# Tuning an antibody Fv against threonylcarbamoyl-AMP synthase

Our target was threonylcarbamoyl-AMP synthase from a Gammaproteobacteria bacterium: MDRLKEALSELKLGGVIAFPSEGVWGLGCDPNNESAVTKLLRLKQRPMDKGLILVGGTIRHMEPYIEVERYKAKLLTKWPGPHTWVVPTFSTPKWITGRNSSVAVRVSSHPVISLLCGKFGGAIVSSSANLQGETPAKSRKEVEEIFEGIKVVEGKLGILQGPTPIQEIETNNWIRKPSVL

Our starting binder was this antibody Fv: VH: QVQLVESGGGVVRPGRSLRLSCAASGFTFRYKIMNWVRQAPGKGLEWVAYIKYGGREKYYRDSVKGRFTISRDDSKNTLYLQMNSLRTEDTAVYYCARNNLQASLRPDYGYAMDVWGLGTTVTVSS VL: DIVMTQSPLSLSVTPGEPASISCRSSQSLLDRAGDAYLDWYLQKPGHSPQLLIYLASYRASGVPDRFSGSGSGTEYTLKISRVEAEDVGVYYCMQSLQNPHTFGQGTKLEIK

Predicted complex (target, then binder):
């Protein structure tokens, strides 16, 4: 309860937080704050040219970033749920898309993510809680060990064995297939 | 206490090799970027190399590239600099230094080196 | 490589007076977010360097308020509002935007 309040404050101040997601712990920040995104990438030691994921609690959280009405029927075949769509965009900042002309987006049914995004009032950046090239954190203790001083939202991981699947919306090509285990 | 202690310096002739060590304590070494910086007698500071976590990403100044190898052993909390084909211009005090990325700082330190060792002296002379 | 040029290379200051050290880079040190990758170090006589200022204007932990940094793009300044005897040493700017990281030549500060 107090940790959620601290995390919301950190988001609004342009900081980086950690939160549980469907299968791994994630790092998050305000997607509209370029300094916050830069800090997140610096903590992960990750290059800017790779794209980031935006996560929301409702489909309306995606309206600033994608043409929701154009893709709505297809988006809703999976959302809310543990499914990341890669969607063409003209309105997502370059610090989110990197070198890509599309953005990875998810409307999650995870209770912590839904509450966090709802209270924040929009989508947040979601990136796995790991240094570049390492496996994502599976516990709060591991997250705090890797990312010294990070504000953490309390909660449990969802039932996935790993990160969410990722699929391109226009081609149906899988970038990351669903886990079988 | 956060501490960095260099060792392995000495006097050698040109063309020979030395291996410097930097023992780290008081922090989680595995997740830090580590640097070597040198200072020739009476001269300024000169960045030599850094190595990121896991040891995959290494960067060197041009004058040492191909002769020096930075490495790390995270199980021993130790940073290394293998110096081959030493030249008289490599004579310097060698410092190890860490970058400390803290999520609580706004902004974080970036690539600034917040902790330095006391240095170890390398003298290359005929 | 990004060349870092400090001026002056040496200065003598009466205790209690201000001091100012300039650092100029051959290229902008700003990233896309507008953060300037310029740090300042002090090396006191007989000691290893210590971090004073990071990202152009932020004081490192334990650094007194009399030290301040400013600047953007290619021009940066370190100011000491009231020089004290303990401030004697060599001041270095360093850029960390691009590899290889590069230092300025150093500025020796002495007390008159």
């Amino acid at each position: 309860m107090d940790r959620l309040k601290e995390a919301l404050s950190e988001l609004k101040l342009g900081g980086v937080i950690a939160f549980p997601s469907e299968g791994v712990w994630g790092l998050g920040c305000d997607p509209n704050n370029e300094s916050a995104v830069t800090k997140l990438l610096r903590l992960k030691q990750r290059p800017m040219d790779k794209g980031l994921i935006l996560v929301g609690g409702t489909i309306r959280h995606m309206e600033p970033y994608i043409e929701v009405e154009r893709y709505k029927a297809k988006l809703l075949t999976k959302w809310p749920g543990p499914h990341t769509w890669v969607v063409p965009t003209f309105s997502t900042p370059k610090w989110i898309t990197g070198r890509n002309s599309s953005v990875a987006v998810r409307v999650s049914s995870h209770p912590v993510i839904s509450l966090l995004c709802g209270k924040f009032g929009g989508a947040i950046v979601s990136s796995s809680a790991n240094l570049q090239g390492e496996t994502p954190a599976k516990s709060r203790k591991e997250v705090e060990e890797i990312f010294e001083g990070i504000k953490v939202v309390e909660g449990k991981l969802g039932i996935l064995q790993g990160p969410t699947p990722i699929q391109e919306i226009e081609t149906n090509n899988w970038i990351r297939k669903p886990s079988v285990l | 206490q956060v501490q960095l202690v260099e060792s392995g310096g000495g006097v050698v002739r040109p063309g020979r090799s030395l291996r410097l060590s930097c023992a780290a304590s008081g922090f989680t070494f595995r997740y830090k970027i580590m640097n070597w910086v040198r200072q020739a007698p009476g001269k300024g500071l000169e960045w030599v190399a850094y190595i990121k976590y896991g040891g995959r990403e290494k960067y060197y100044r041009d004058s040492v590239k191909g002769r020096f190898t930075i490495s790390r052993d995270d199980s021993k909390n130790t940073l290394y600099l293998q110096m081959n084909s030493l030249r008289t211009e490599d004579t310097a005090v060698y410092y190890c230094a860490r970058n400390n990325l803290q999520a609580s700082l706004r902004p974080d330190y970036g690539y600034a080196m917040d902790v330095w060792g006391l240095g170890t002296t390398v003298t290359v002379s005929s | 490589d990004i060349v870092m040029t400090q001026s002056p290379l040496s200065l003598s200051v009466t205790p209690g007076e201000p001091a100012s050290i300039s650092c100029r880079s051959s290229q902008s040190l700003l990233d896309r977010a507008g953060d300037a990758y310029l740090d300042w170090y002090l090396q006191k006589p007989g000691h290893s360097p210590q971090l004073l200022i990071y990202l152009a204007s932020y004081r490192a932990s334990g650094v007194p308020d009399r030290f301040s940094g400013s600047g953007s793009g290619t021009e940066y300044t370190l100011k000491i509002s009231r020089v004290e005897a303990e401030d004697v040493g060599v001041y270095y700017c360093m850029q960390s935007l691009q590899n290889p990281h590069t230092f300025g030549q150093g500025t020796k500060l002495e007390i008159k």

The site we will look at combined helices and loops. The target offered basic K39 and R42, acidic E10, E134 and E148, polar Q45, and hydrophobic L43, L131 and I146.

All the structures and binding outcomes here came from computation, and none was measured. Binder residues are marked heavy or light and numbered sequentially along each chain; all others belong to the target. Each variant was compared with the parent, the best design up to that point. The first parent had no reliably modelled position on the target.

## Heavy K32V, heavy Q102I and light R32I

With heavy K32V, heavy Q102I and light R32I, predicted affinity was lower, so we kept the parent. Branched hydrophobic side chains replaced polar ones in CDR-H1, CDR-H3 and CDR-L1, removing two positive charges. Neither design could be placed with confidence, so no contacts explained the result.

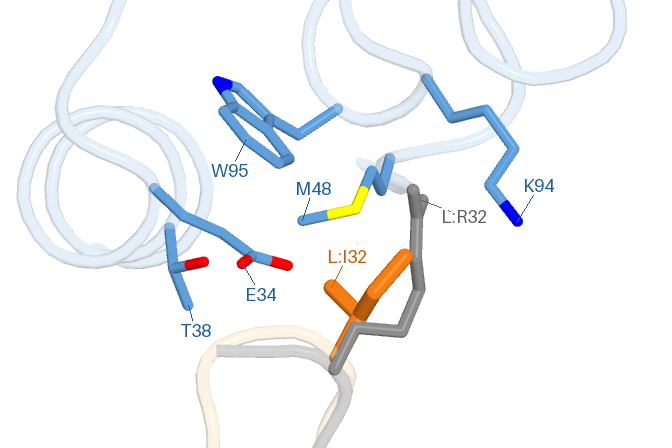
Light R32I is shown with the old side chain in gray, the new one in orange, and target residues including E34, T38 and M48 in blue. Throughout, dashed lines are the polar contacts of just the one model drawn; the text follows the consensus of the predictions, so the two can differ.

## Heavy Y53P, N100E and S104R

Heavy Y53P, N100E and S104R were together predicted to destabilize the complex and were dropped. CDR-H2 traded an aromatic ring for proline, which restricts the backbone, while CDR-H3 gained opposite charges. The binding mode remained uncertain, and we could not single out a cause.

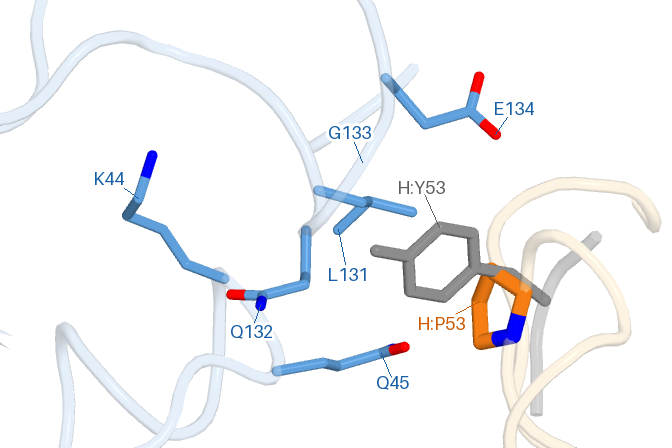
Heavy Y53P is shown with target Q45, L131, Q132 and E134.

## Heavy A103L and light D31T

Pairing heavy A103L with light D31T gave lower predicted affinity, and the parent stayed. Leucine added bulk to CDR-H3, and threonine removed a negative charge from CDR-L1. We had no dependable interface against which to judge either.

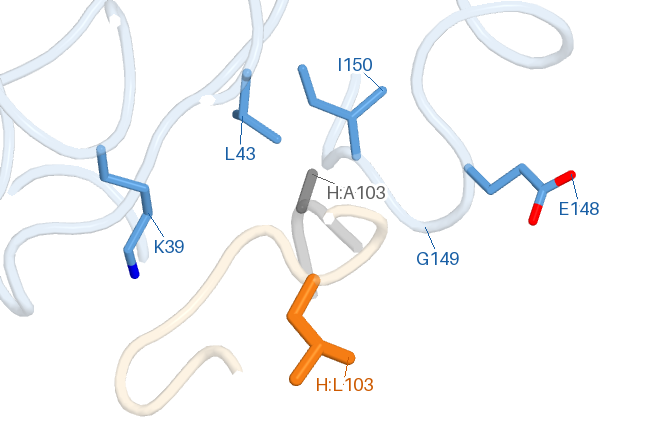
Heavy A103L appears beside target L43, E148 and I150.

## Heavy I33N, heavy Y53R and light A33R

The variant carrying heavy I33N, heavy Y53R and light A33R had lower predicted affinity and was set aside. It put an amide in CDR-H1 and long, positive side chains in CDR-H2 and CDR-L1. What these touched was unresolved.

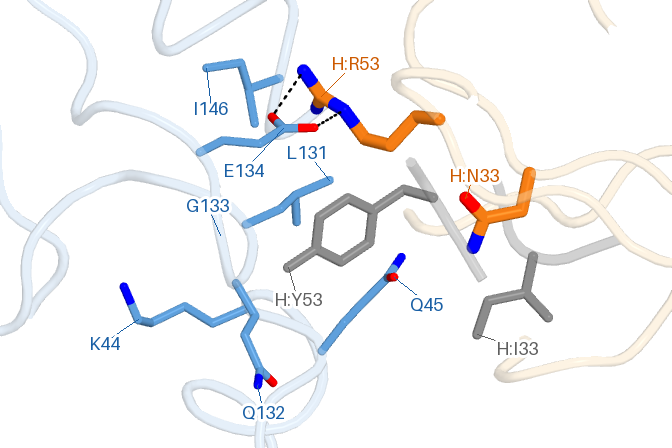
Heavy Y53R and I33N are drawn with target K44, Q45, L131 and E134.

## Heavy A103R, heavy D108V and light R32P

Heavy A103R, heavy D108V and light R32P were predicted to destabilize the complex, leaving the parent in place. CDR-H3 became more positive, while CDR-L1 exchanged a charge for a rigid proline. Again, the placement was too uncertain to tell us why.

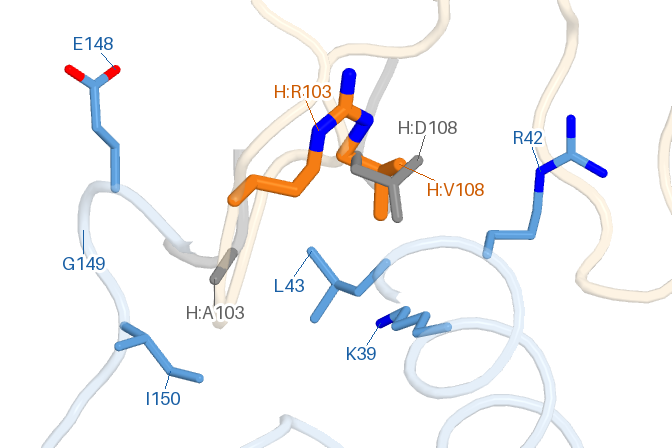
Heavy A103R and D108V are shown among target K39, R42, L43 and E148.

## Heavy D108S

For heavy D108S alone, predicted affinity was lower, and we did not keep it. A small hydroxyl replaced a carboxylate in CDR-H3, with no identifiable partner for either.

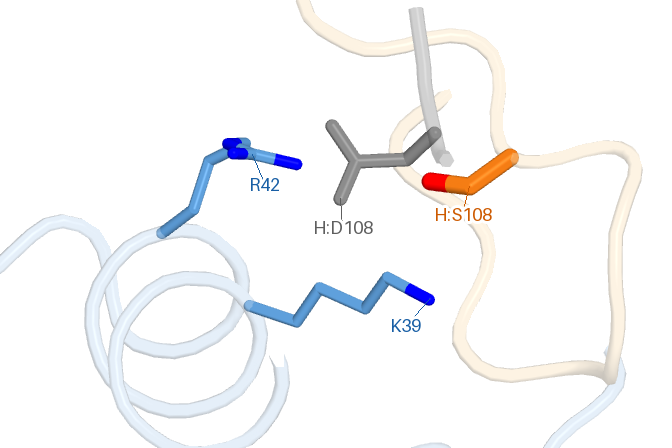
Heavy D108S appears with target K39 and R42.

## Heavy I33N and R106K

Heavy I33N with heavy R106K gave far higher predicted affinity, and this variant became the parent. Now we had a well-defined complex to read. Heavy N33 in CDR-H1 hydrogen-bonded to Q45, which an isoleucine side chain cannot do, and heavy K106 in CDR-H3 formed a salt bridge with E10. This variant could not divide the credit, and recall that heavy I33N had already appeared in an unfavorable combination.

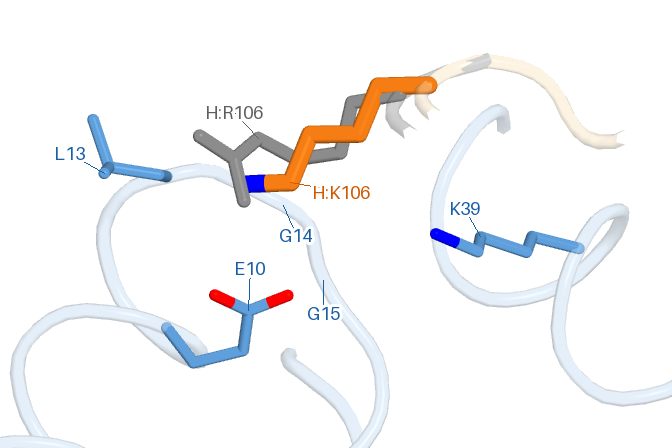
Heavy R106K is drawn with target E10, L13, G15 and K39.

## Heavy S104E

Heavy S104E was predicted to destabilize the complex and was discarded. Both serine and glutamate at this CDR-H3 position rested against G149, so the contacts did not explain the loss. Repulsion from neighboring E148 was one possibility.

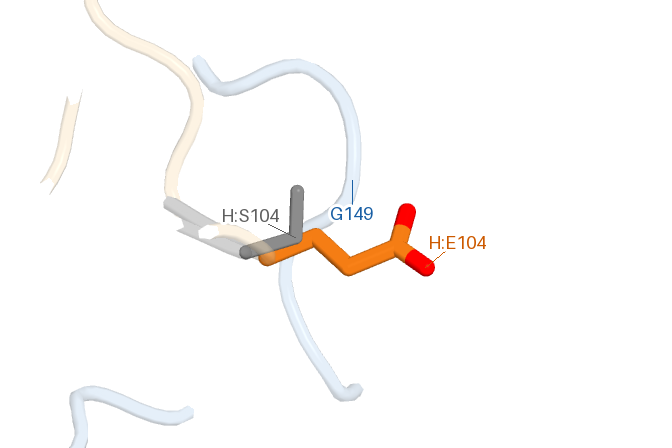
Heavy S104E is shown beside target G149.

## Heavy Y31M, heavy Q102M and light L55N

Predicted on combining heavy Y31M, heavy Q102M and light L55N was a far lower affinity, so the parent stood. In that parent, heavy Y31 of CDR-H1 lay against L131, E145 and I146, heavy Q102 only grazed K39, L43 and E148, and light L55 in CDR-L2 had no consistent partner. The variant lost its defined placement. Removing the broad tyrosine ring was a plausible cause, though it was not tested alone.

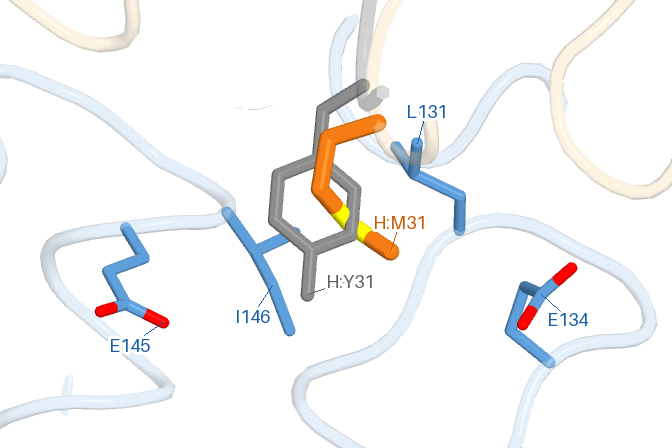
Heavy Y31M appears with target L131, E145 and I146.

## Heavy D108S on the current parent

This time, heavy D108S gave higher predicted affinity and was carried forward. The aspartate had packed against R42 and formed a salt bridge with it. The serine instead leaned on K39 and used its backbone to hydrogen-bond to R42. Elsewhere, heavy S104 left G149, heavy K106 lost its salt bridge with E10, and light Y37 lost its hydrogen bond to R42.

Those losses made the gain hard to explain, though a smaller, neutral residue may have let the loop settle differently. Notice that the same mutation had opposite effects in two parents.

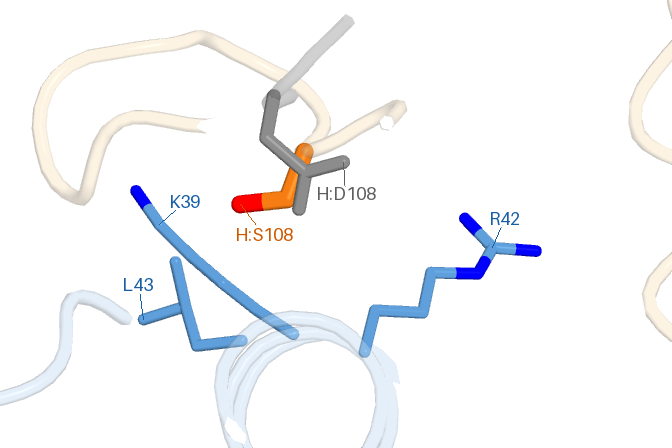
Heavy D108S is drawn with target K39, R42 and L43.

## Heavy R30D

Heavy R30D was predicted to destabilize the complex severely, and we kept the arginine. In CDR-H1 it had formed a salt bridge with E134; with aspartate, the Fv could no longer be positioned reliably. Reversing the charge probably turned an attraction into a repulsion.

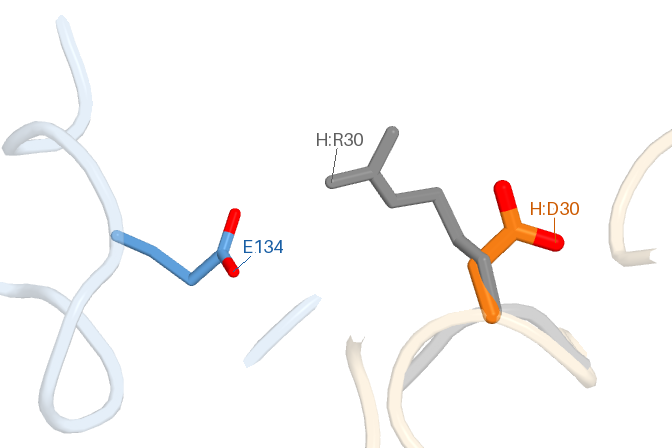
Heavy R30D is shown with target E134.

## Heavy N99E, light Y37F and light N99L

Together, heavy N99E, light Y37F and light N99L were predicted to stabilize the complex, giving us a new parent. Light Y37 in CDR-L1 had only brushed R42, whereas phenylalanine packed against it. The hydroxyl may have been dispensable once the hydrogen bond was gone. Neither position 99, in CDR-H3 or CDR-L3, held a steady target contact before or after.

CDR-H3 also changed its contacts. Heavy L101, A103 and L105 gained packing against R42, F147 and E10, respectively, while K39 lost its packing with heavy S108 and its hydrogen bonds to the backbones of heavy A103 and L105. The new packing may have outweighed those losses, but the credit belonged to the set.

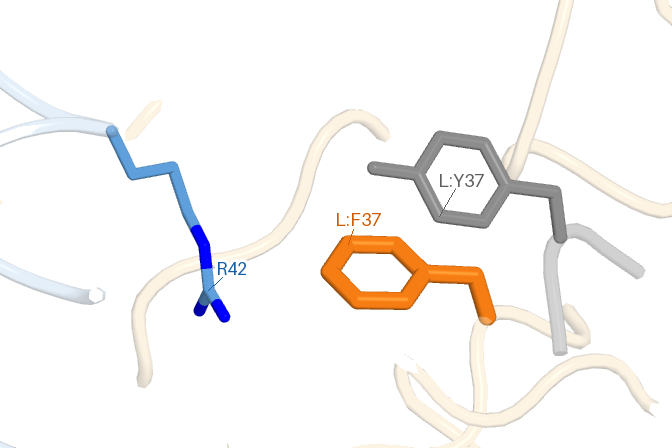
Light Y37F appears beside target R42.

## Heavy Y31F, Y53D and L101R

With heavy Y31F, Y53D and L101R, predicted affinity was far lower, and none was retained. Heavy Y31 had covered L131, E145 and I146. Heavy Y53 had lain across Q45, L131 and E134 and hydrogen-bonded to the Q132 backbone, while heavy L101 had nestled against R42 and L43.

The variant had no trustworthy binding mode. An aspartate near E134 and an arginine near R42 could each have brought like charges together, and the hydroxyl lost at heavy 31 might also have mattered.

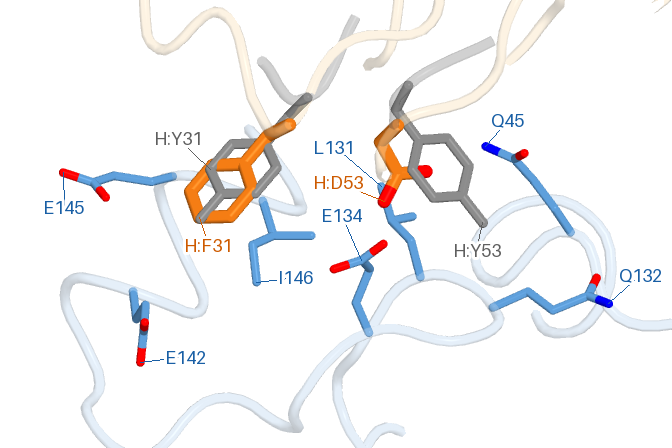
Heavy Y53D and Y31F are drawn with target Q45, L131, E134 and I146.

## Heavy Y111L, light A36S and light H101Y

Heavy Y111L, light A36S and light H101Y yielded higher predicted affinity, and all entered the parent. Heavy Y111 in CDR-H3 had packed against R42, but leucine made no lasting target contact. Nor did light 36 in CDR-L1 or light 101 in CDR-L3, before or after. Instead, heavy Y109 gained a hydrogen bond to E10 and packing against G15 and V16. That suggested an indirect benefit through loop shape, though we could not assign it to one mutation.

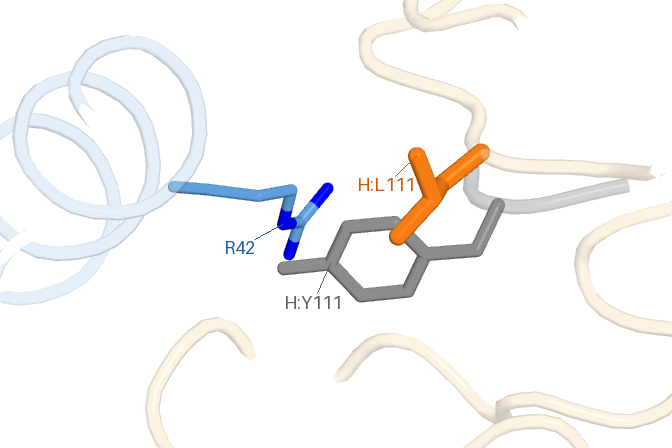
Heavy Y111L is shown with target R42.

## Heavy N33I

The reversion heavy N33I was predicted to destabilize the complex, so asparagine stayed. Isoleucine still touched Q45 but could not replace the hydrogen bond. Because this mutation came alone, it supported the inference that the amide of Q45 preferred a polar partner here.

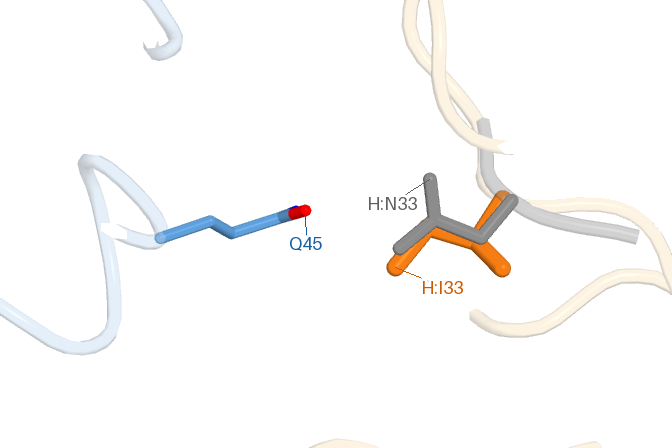
Heavy N33I appears beside target Q45.

## The resulting design

The best design carried heavy I33N, N99E, R106K, D108S and Y111L, with light A36S, Y37F, N99L and H101Y. Its interface was confidently modelled, and its predicted affinity was far higher than at the start.

Its sequence was: VH: QVQLVESGGGVVRPGRSLRLSCAASGFTFRYKNMNWVRQAPGKGLEWVAYIKYGGREKYYRDSVKGRFTISRDDSKNTLYLQMNSLRTEDTAVYYCARENLQASLKPSYGLAMDVWGLGTTVTVSS VL: DIVMTQSPLSLSVTPGEPASISCRSSQSLLDRAGDSFLDWYLQKPGHSPQLLIYLASYRASGVPDRFSGSGSGTEYTLKISRVEAEDVGVYYCMQSLQLPYTFGQGTKLEIK

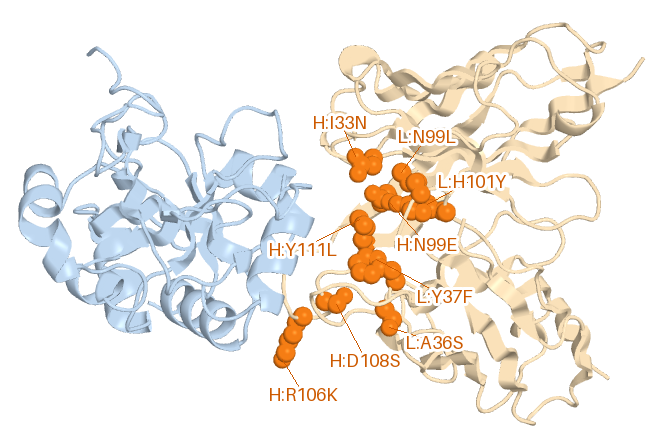
The whole final complex is shown with the target in pale blue, the binder in pale orange, and side chains that differ from the start as orange spheres.

So what did this target want? The predictions favored complementary charges: heavy R30 against E134, heavy K32 against E148, light R32 against E34, and light D31 and D35 around R42. They also favored an amide at heavy 33 to hydrogen-bond with Q45.

For packing, the favored design used aromatic rings: heavy Y31 and Y53 around L131, heavy Y109 against G15, V16, K39 and L43, and light F37 on R42. Heavy L101 and L105 supplied aliphatic contacts with L43 and L13, respectively. Small alanines fitted at heavy 103, against L43, F147 and I150, and at light 33, against S35, T38 and K39. Most of these positions were never tested individually.

The predictions argued against acidic residues at heavy 30 and 104, isoleucine at heavy 33, and combinations that replaced the tyrosines at heavy 31 or 53 or enlarged those alanines. They favored serine at heavy 108 only after heavy N33 and K106 were in place, so a rejected mutation was worth revisiting once the parent had changed.